# Fitting a nanobody to a DUF3135 protein

The target is a bacterial protein containing a DUF3135 domain.

Target sequence: MQPHTKRQFSPDELSERARRHAMKSRENLQVASRLLELFPQILRSLKKSVSGKGARADREALIHPEYQSKVDQYIQVLGEGLEARIQFETHRMMLQAMQSQNAFHRVLQQKRFSNNPLK

The binder is a 123-residue nanobody, numbered sequentially along its chain rather than by an antibody scheme.

Starting sequence: QVQLQESGGGLVQAGGSLRLSCTASGRTSSIKIMGWFRQAPGKEREFVATVILRVDLTDYADSVKGRFTISRDNAKNTVYLQMNSLKPEDTAVYYCAASRRLGRMTPETADYWGQGTQVTVSS

The site is helical. On the target, greasy Val31, Leu35 and Leu38 lie among charged residues, including Glu27, Arg34, Lys70 and Glu80. The nanobody reaches them with its three binding loops: CDR1 (Lys32), CDR2 (around positions 52 to 59) and CDR3 (around 101 to 107).

All structures and outcomes here are computed, not measured, with each effect inferred by comparing predicted interfaces. Each variant is made from, and compared with, the best design so far, called the parent.

## Variant 1

In CDR2, Val55 goes to Ile and Asp56 to Gly. Val55 rests on target Val31 and hydrogen-bonds through its backbone to target Lys70, which Asp56 only grazes.

The variant is predicted to perform worse than the parent. Its placement is uncertain, but extra bulk or a looser backbone could be responsible.

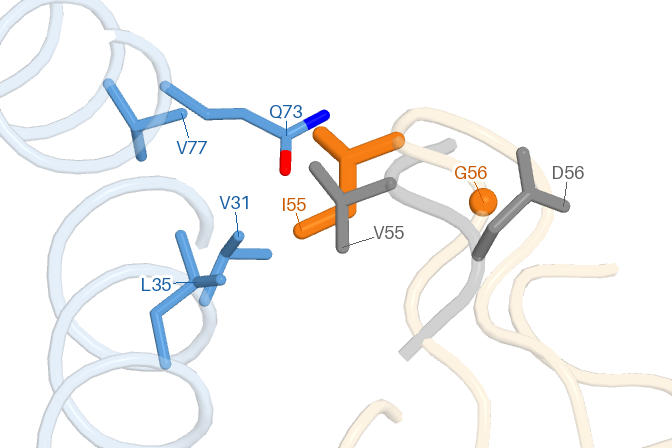
Val55 to Ile and Asp56 to Gly near target Val31, Leu35, Gln73 and Val77, with old side chains gray, new ones orange and target residues blue. The close-ups each come from a single predicted structure, whose polar contacts are dashed; only those that persist from model to model count as bonds in the text.

## Variant 2

Val55, against target Val31, goes to Leu, and Pro107 in CDR3, which has no stable contact, goes to Leu.

The computed verdict is a loss, with no reliable binding position. Position 55 may have little spare room, though removing proline could also unsettle CDR3.

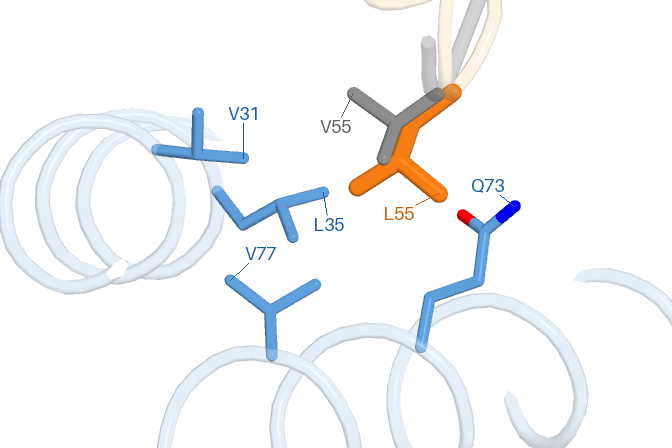
Val55 to Leu, superposed, near target Val31, Leu35, Gln73 and Val77.

## Variant 3

In CDR3, Leu102 goes to Asp and Gly103 to Glu. Leu102 lies against target Glu27 and Val31, its backbone bonded to target Arg34, which Gly103 brushes.

The model suggests that recognition is about unchanged, so the parent stays. With no dependable placement, contacts cannot explain why losing leucine costs so little.

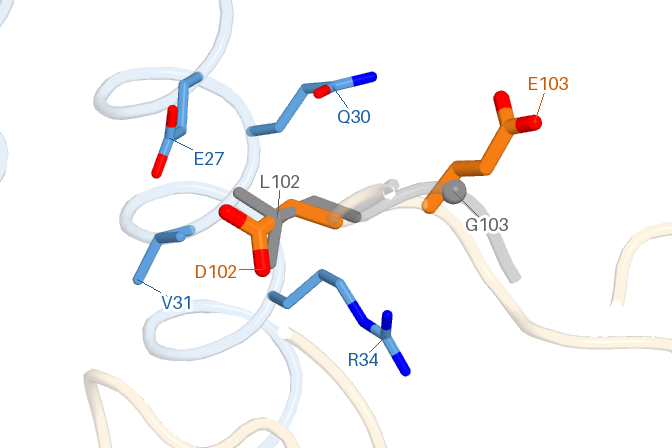
Leu102 to Asp and Gly103 to Glu, superposed, near target Glu27, Gln30, Val31 and Arg34.

## Variant 4

Ile52 goes to Leu, Gly103 to Arg and Arg104 to Pro. All border target Arg34: Ile52 leans on it, Gly103 skims it, and Arg104 holds a like charge nearby.

Predicted binding is roughly level, and the parent is kept. Leu52 preserves the packing, Arg103 and Pro104 make no lasting contact, and binder Val55 picks up target Gln73. Moving the positive charge one position along may achieve little.

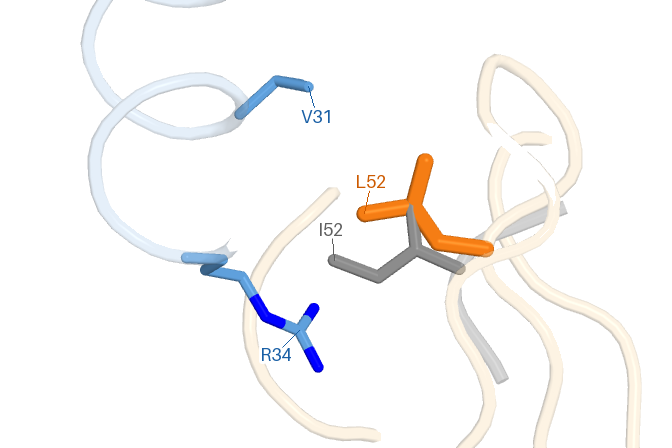
Ile52 to Leu near target Val31 and Arg34.

## Variant 5

Val55 goes to Lys and Gly103 to Asn, replacing residues that sit on target Val31 and lightly touch target Arg34, respectively.

This variant fares worse than the parent in the prediction and finds no clear position. All three replacements for Val55 are larger and appear in losing variants, hinting at a size limit, though none comes alone.

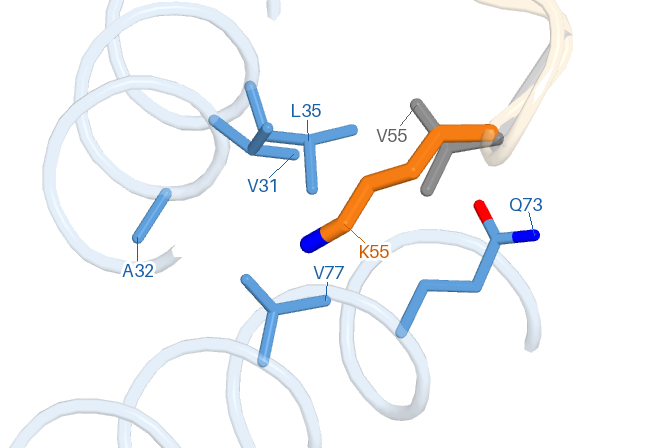
Val55 to Lys, superposed, near target Val31, Ala32, Leu35, Gln73 and Val77.

## Variant 6

Asp56 goes to Arg and Gly103 to Pro. The old residues make only glancing contact with target Lys70 and Arg34, respectively.

The computed verdict is a large gain, and this becomes the parent. Pro103 settles against target Gln30, while Arg56 has no consistent partner. Binder Asp59 gains a salt bridge to target Arg34, the backbone bond from Leu102 moves from Arg34 to Gln30, and Val55 loses its bond to Lys70. Proline may hold CDR3 in a useful shape, but the two substitutions cannot be credited separately.

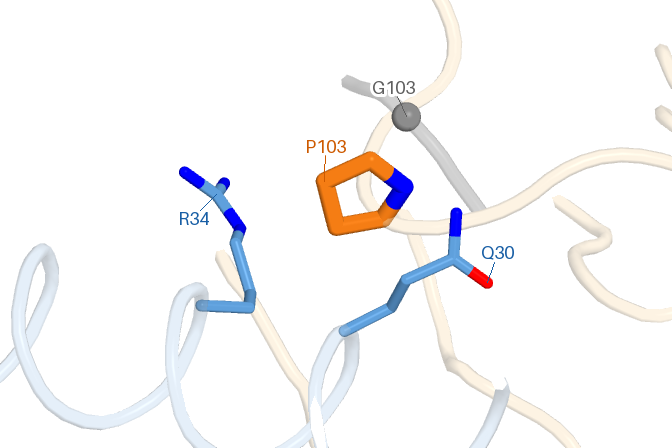
Gly103 to Pro, superposed, near target Gln30 and Arg34.

## Variant 7

Arg101 goes to Ser, Leu102 to Phe and Arg104 to Pro. Arg101 has no regular partner, Leu102 covers target Glu27, Gln30 and Val31, and Arg104, still near target Arg34, now pairs with target Glu37.

The model suggests that recognition suffers greatly, and gives no trustworthy placement. A rigid ring may fit poorly at 102, or consecutive prolines may distort the loop.

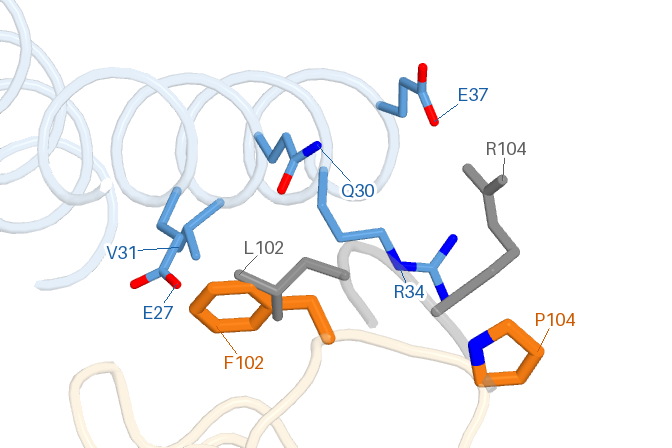
Leu102 to Phe and Arg104 to Pro near target Glu27, Gln30, Val31, Arg34 and Glu37.

## Variant 8

Ile52 goes to Ala, Asp59 to Gly and Pro103 to Phe. Ile52 and Asp59 both engage target Arg34, Asp59 also meets target Leu38, and Pro103 touches target Gln30.

Predicted binding is much weaker, with the complex poorly defined. Losing packing, a salt bridge and a backbone constraint together is a plausible cause.

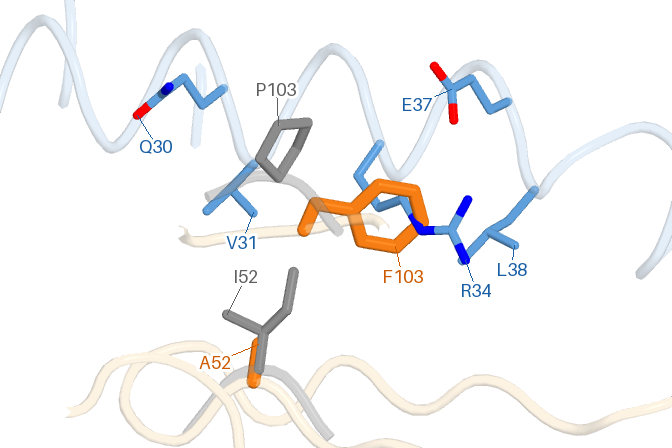
Pro103 to Phe and Ile52 to Ala, superposed, near target Gln30, Val31, Arg34, Glu37 and Leu38.

## Variant 9

Arg54 goes to His and Leu57 to Tyr. Arg54 hydrogen-bonds to target Asn28, and Leu57 nestles against target Arg34, Leu35 and Leu38.

The variant is predicted to perform far worse than the parent, and its position is unresolved. Histidine may lack arginine's reach, or tyrosine may not suit this arrangement of the loop.

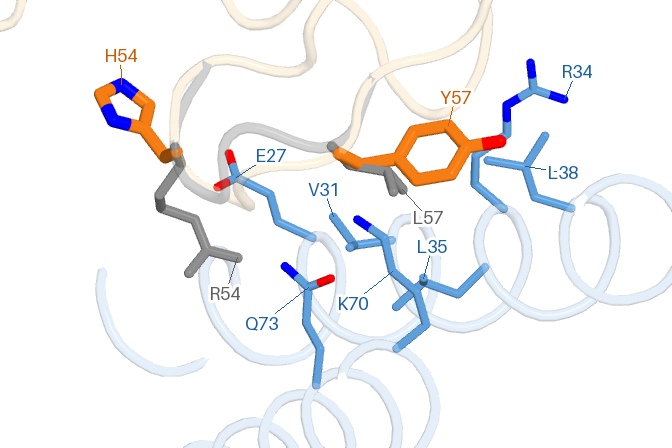
Leu57 to Tyr and Arg54 to His, superposed, near target Glu27, Val31, Arg34, Leu35, Leu38, Lys70 and Gln73.

## Variant 10

Asp59 goes to Gly, Leu102 to Tyr and Pro103 to Thr. Asp59 pairs with target Arg34, while the CDR3 residues cover the patch around target Gln30.

The computed verdict is a heavy loss, without a convincing placement. Disturbing both loops at once may leave too little to anchor the binder.

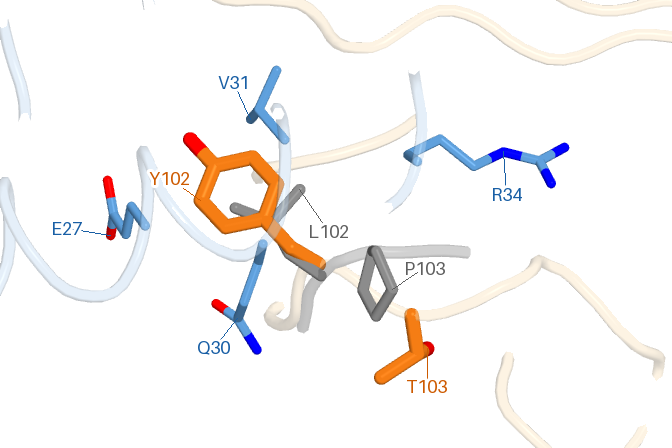
Leu102 to Tyr and Pro103 to Thr, superposed, near target Glu27, Gln30, Val31 and Arg34.

## Variant 11

Leu102 goes to Tyr, Pro103 to Thr and Arg104 to Tyr. The first two touch target Gln30, and the third bridges to target Glu37.

The model suggests that recognition is badly hindered, again without a settled position. Asp59 is intact this time, so changes in CDR3 alone are enough to do the damage.

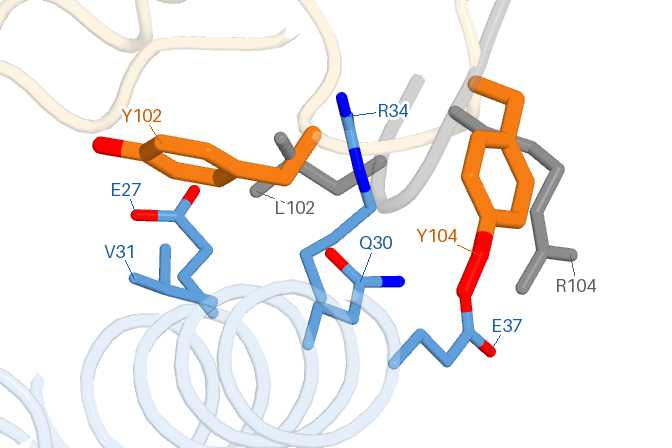
Leu102 to Tyr and Arg104 to Tyr near target Glu27, Gln30, Val31, Arg34 and Glu37.

## Variant 12

Arg54 goes to His, Leu57 to Phe and Asp59 to Asn. Their target partners include Asn28, the Leu35 and Leu38 patch, and Arg34, respectively.

Predicted binding falls sharply, and no arrangement is reliable. Asparagine cannot form the salt bridge, although the His54 and aromatic residue at 57 also echo variant 9.

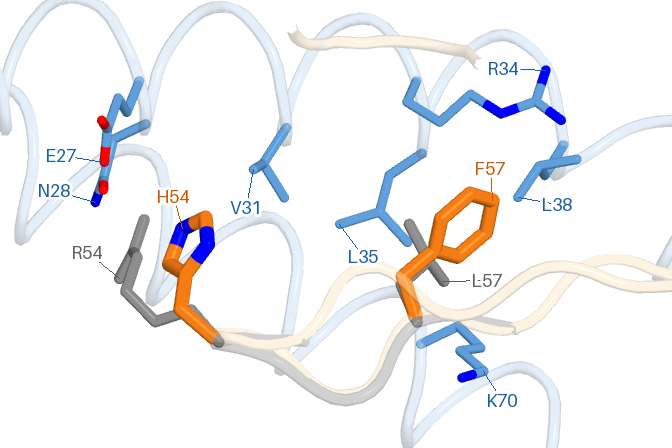
Leu57 to Phe and Arg54 to His, superposed, near target Glu27, Asn28, Val31, Arg34, Leu35, Leu38 and Lys70.

## Variant 13

Arg54, bonded to target Asn28, goes to Trp, and Thr58, just reaching target Leu38, goes to Ile.

The variant performs worse than the parent in the model. Trp54 lies against Asn28 without the hydrogen bond, and Ile58 grazes target Lys70. Like histidine, tryptophan may be a poor stand-in for a flexible, charged side chain.

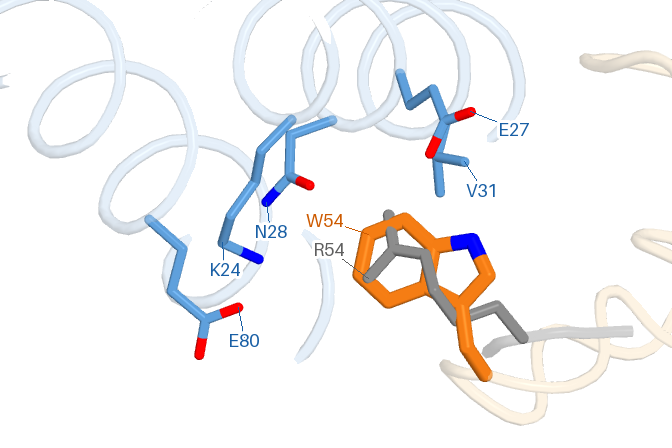
Arg54 to Trp near target Lys24, Glu27, Asn28, Val31 and Glu80.

## Variant 14

Lys32 goes to Gly and Leu57 to Gly. Lys32 forms a salt bridge with target Glu27, and Leu57 covers target Arg34, Leu35 and Leu38.

The computed verdict is a large loss, with placement in doubt. Glycine has no side chain, so both the charge pair and the greasy contact presumably disappear.

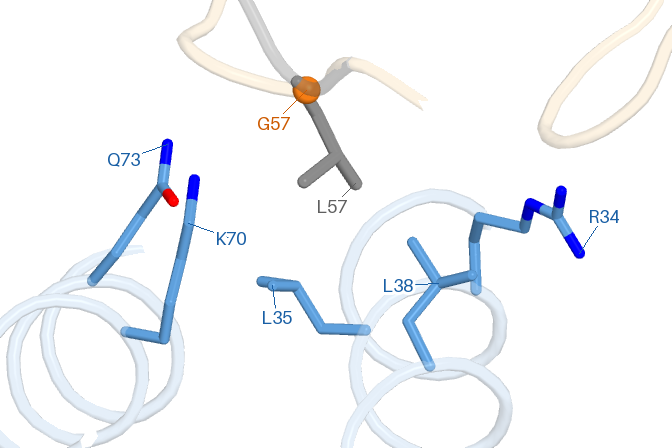
Leu57 to Gly, superposed, near target Arg34, Leu35, Leu38, Lys70 and Gln73.

## Variant 15

Ile52 goes to Pro, Leu57 to Tyr and Arg104 to Asn. All three adjoin target Arg34, with Leu57 also on target Leu35 and Leu38, and Arg104 paired with target Glu37.

The model suggests that recognition improves greatly, making this the parent. The binder shifts: Tyr57 lies on target Val31, Leu35 and Gln73 and hydrogen-bonds to Lys70, while Pro52 only brushes Val31 and Asn104 grazes Arg34.

Binder Arg54 trades target Asn28 for a salt bridge with Glu27. Binder Val55 gains packing on both but loses a backbone bond to Gln73, and binder Asp59 releases Arg34. Since Tyr57 also appears in losing variant 9, its value probably depends on its neighbors, perhaps a loop reshaped by proline or the retained Arg54.

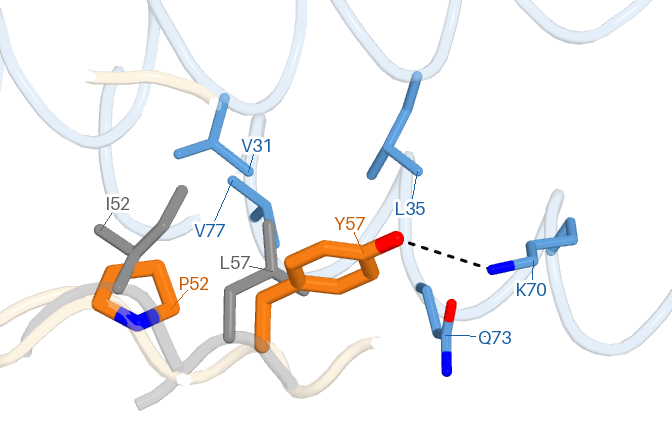
Leu57 to Tyr and Ile52 to Pro, superposed, near target Val31, Leu35, Lys70, Gln73 and Val77.

## Variant 16

Lys32 goes to Phe and Arg56 to Leu. Lys32 pairs with target Glu27. Since the shift, Arg56 lies along target Gln76 and Glu80, with a backbone bond to the first and a salt bridge to the second.

Predicted binding is much weaker. Phe32 rests on Glu27, and Leu56 makes only faint contacts. Binder Tyr57 also loses its bond to target Lys70, and Leu102 its packing on Glu27. Greasy side chains apparently cannot replace the two charge pairs.

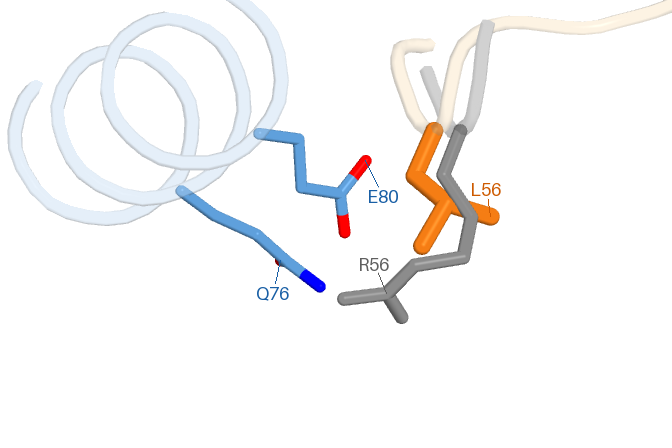
Arg56 to Leu near target Gln76 and Glu80.

## Variant 17

Arg56 goes to Asp, Pro103 to Gly and Asn104 to Pro. Arg56 bridges to target Glu80, Pro103 now sits on target Val31 and Arg34, and Asn104 skims Arg34.

The variant is predicted to perform far worse than the parent and has no secure placement. Aspartate could repel Glu80, and glycine may loosen CDR3.

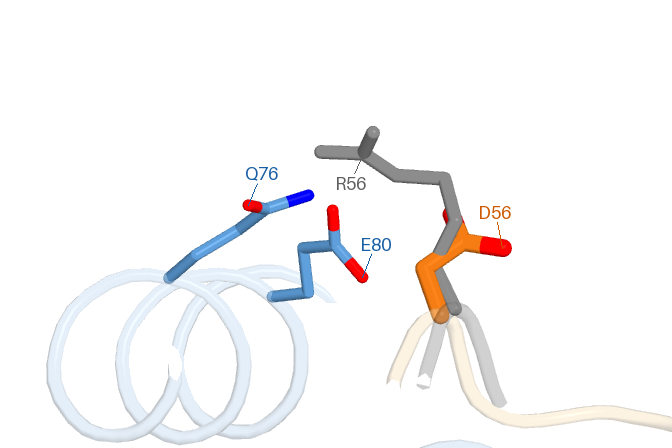
Arg56 to Asp near target Gln76 and Glu80.

## What this target asks of a binder

The best design is variant 15, carrying Ile52 to Pro, Asp56 to Arg, Leu57 to Tyr, Gly103 to Pro and Arg104 to Asn. It is predicted to be far better than the start, though confidence in its interface is moderate.

Final sequence: QVQLQESGGGLVQAGGSLRLSCTASGRTSSIKIMGWFRQAPGKEREFVATVPLRVRYTDYADSVKGRFTISRDNAKNTVYLQMNSLKPEDTAVYYCAASRRLPNMTPETADYWGQGTQVTVSS

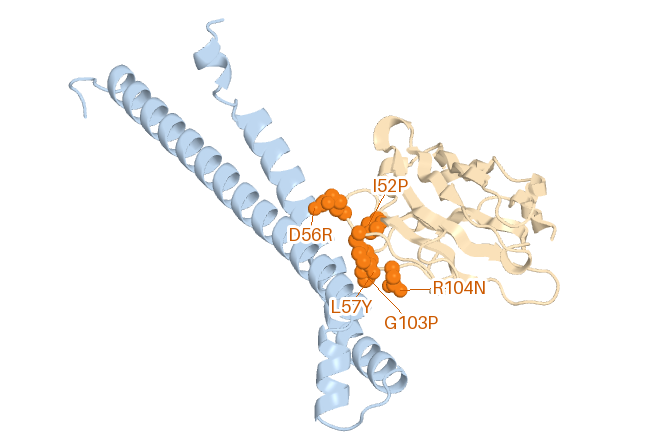
The whole final complex, with the target pale blue, the binder pale orange and side chains differing from the start as orange spheres.

The predictions favor a greasy center on target Val31, formed by compact Val55, Leu102 and Pro103, together with Tyr57, whose ring covers target Leu35 and whose hydroxyl can reach target Lys70. Around it they favor complementary charges: binder Lys32 and Arg54 for target Glu27, binder Arg56 for target Glu80, and binder Asp59 for target Lys70. Pro52 and Asn104 make little contact and may act indirectly.

The predictions disfavor removing those positive charges, enlarging position 55, placing rings at 54 or 102, and replacing Pro103. Because every variant combines substitutions, these preferences are inferences, best applied with the surrounding loop in mind.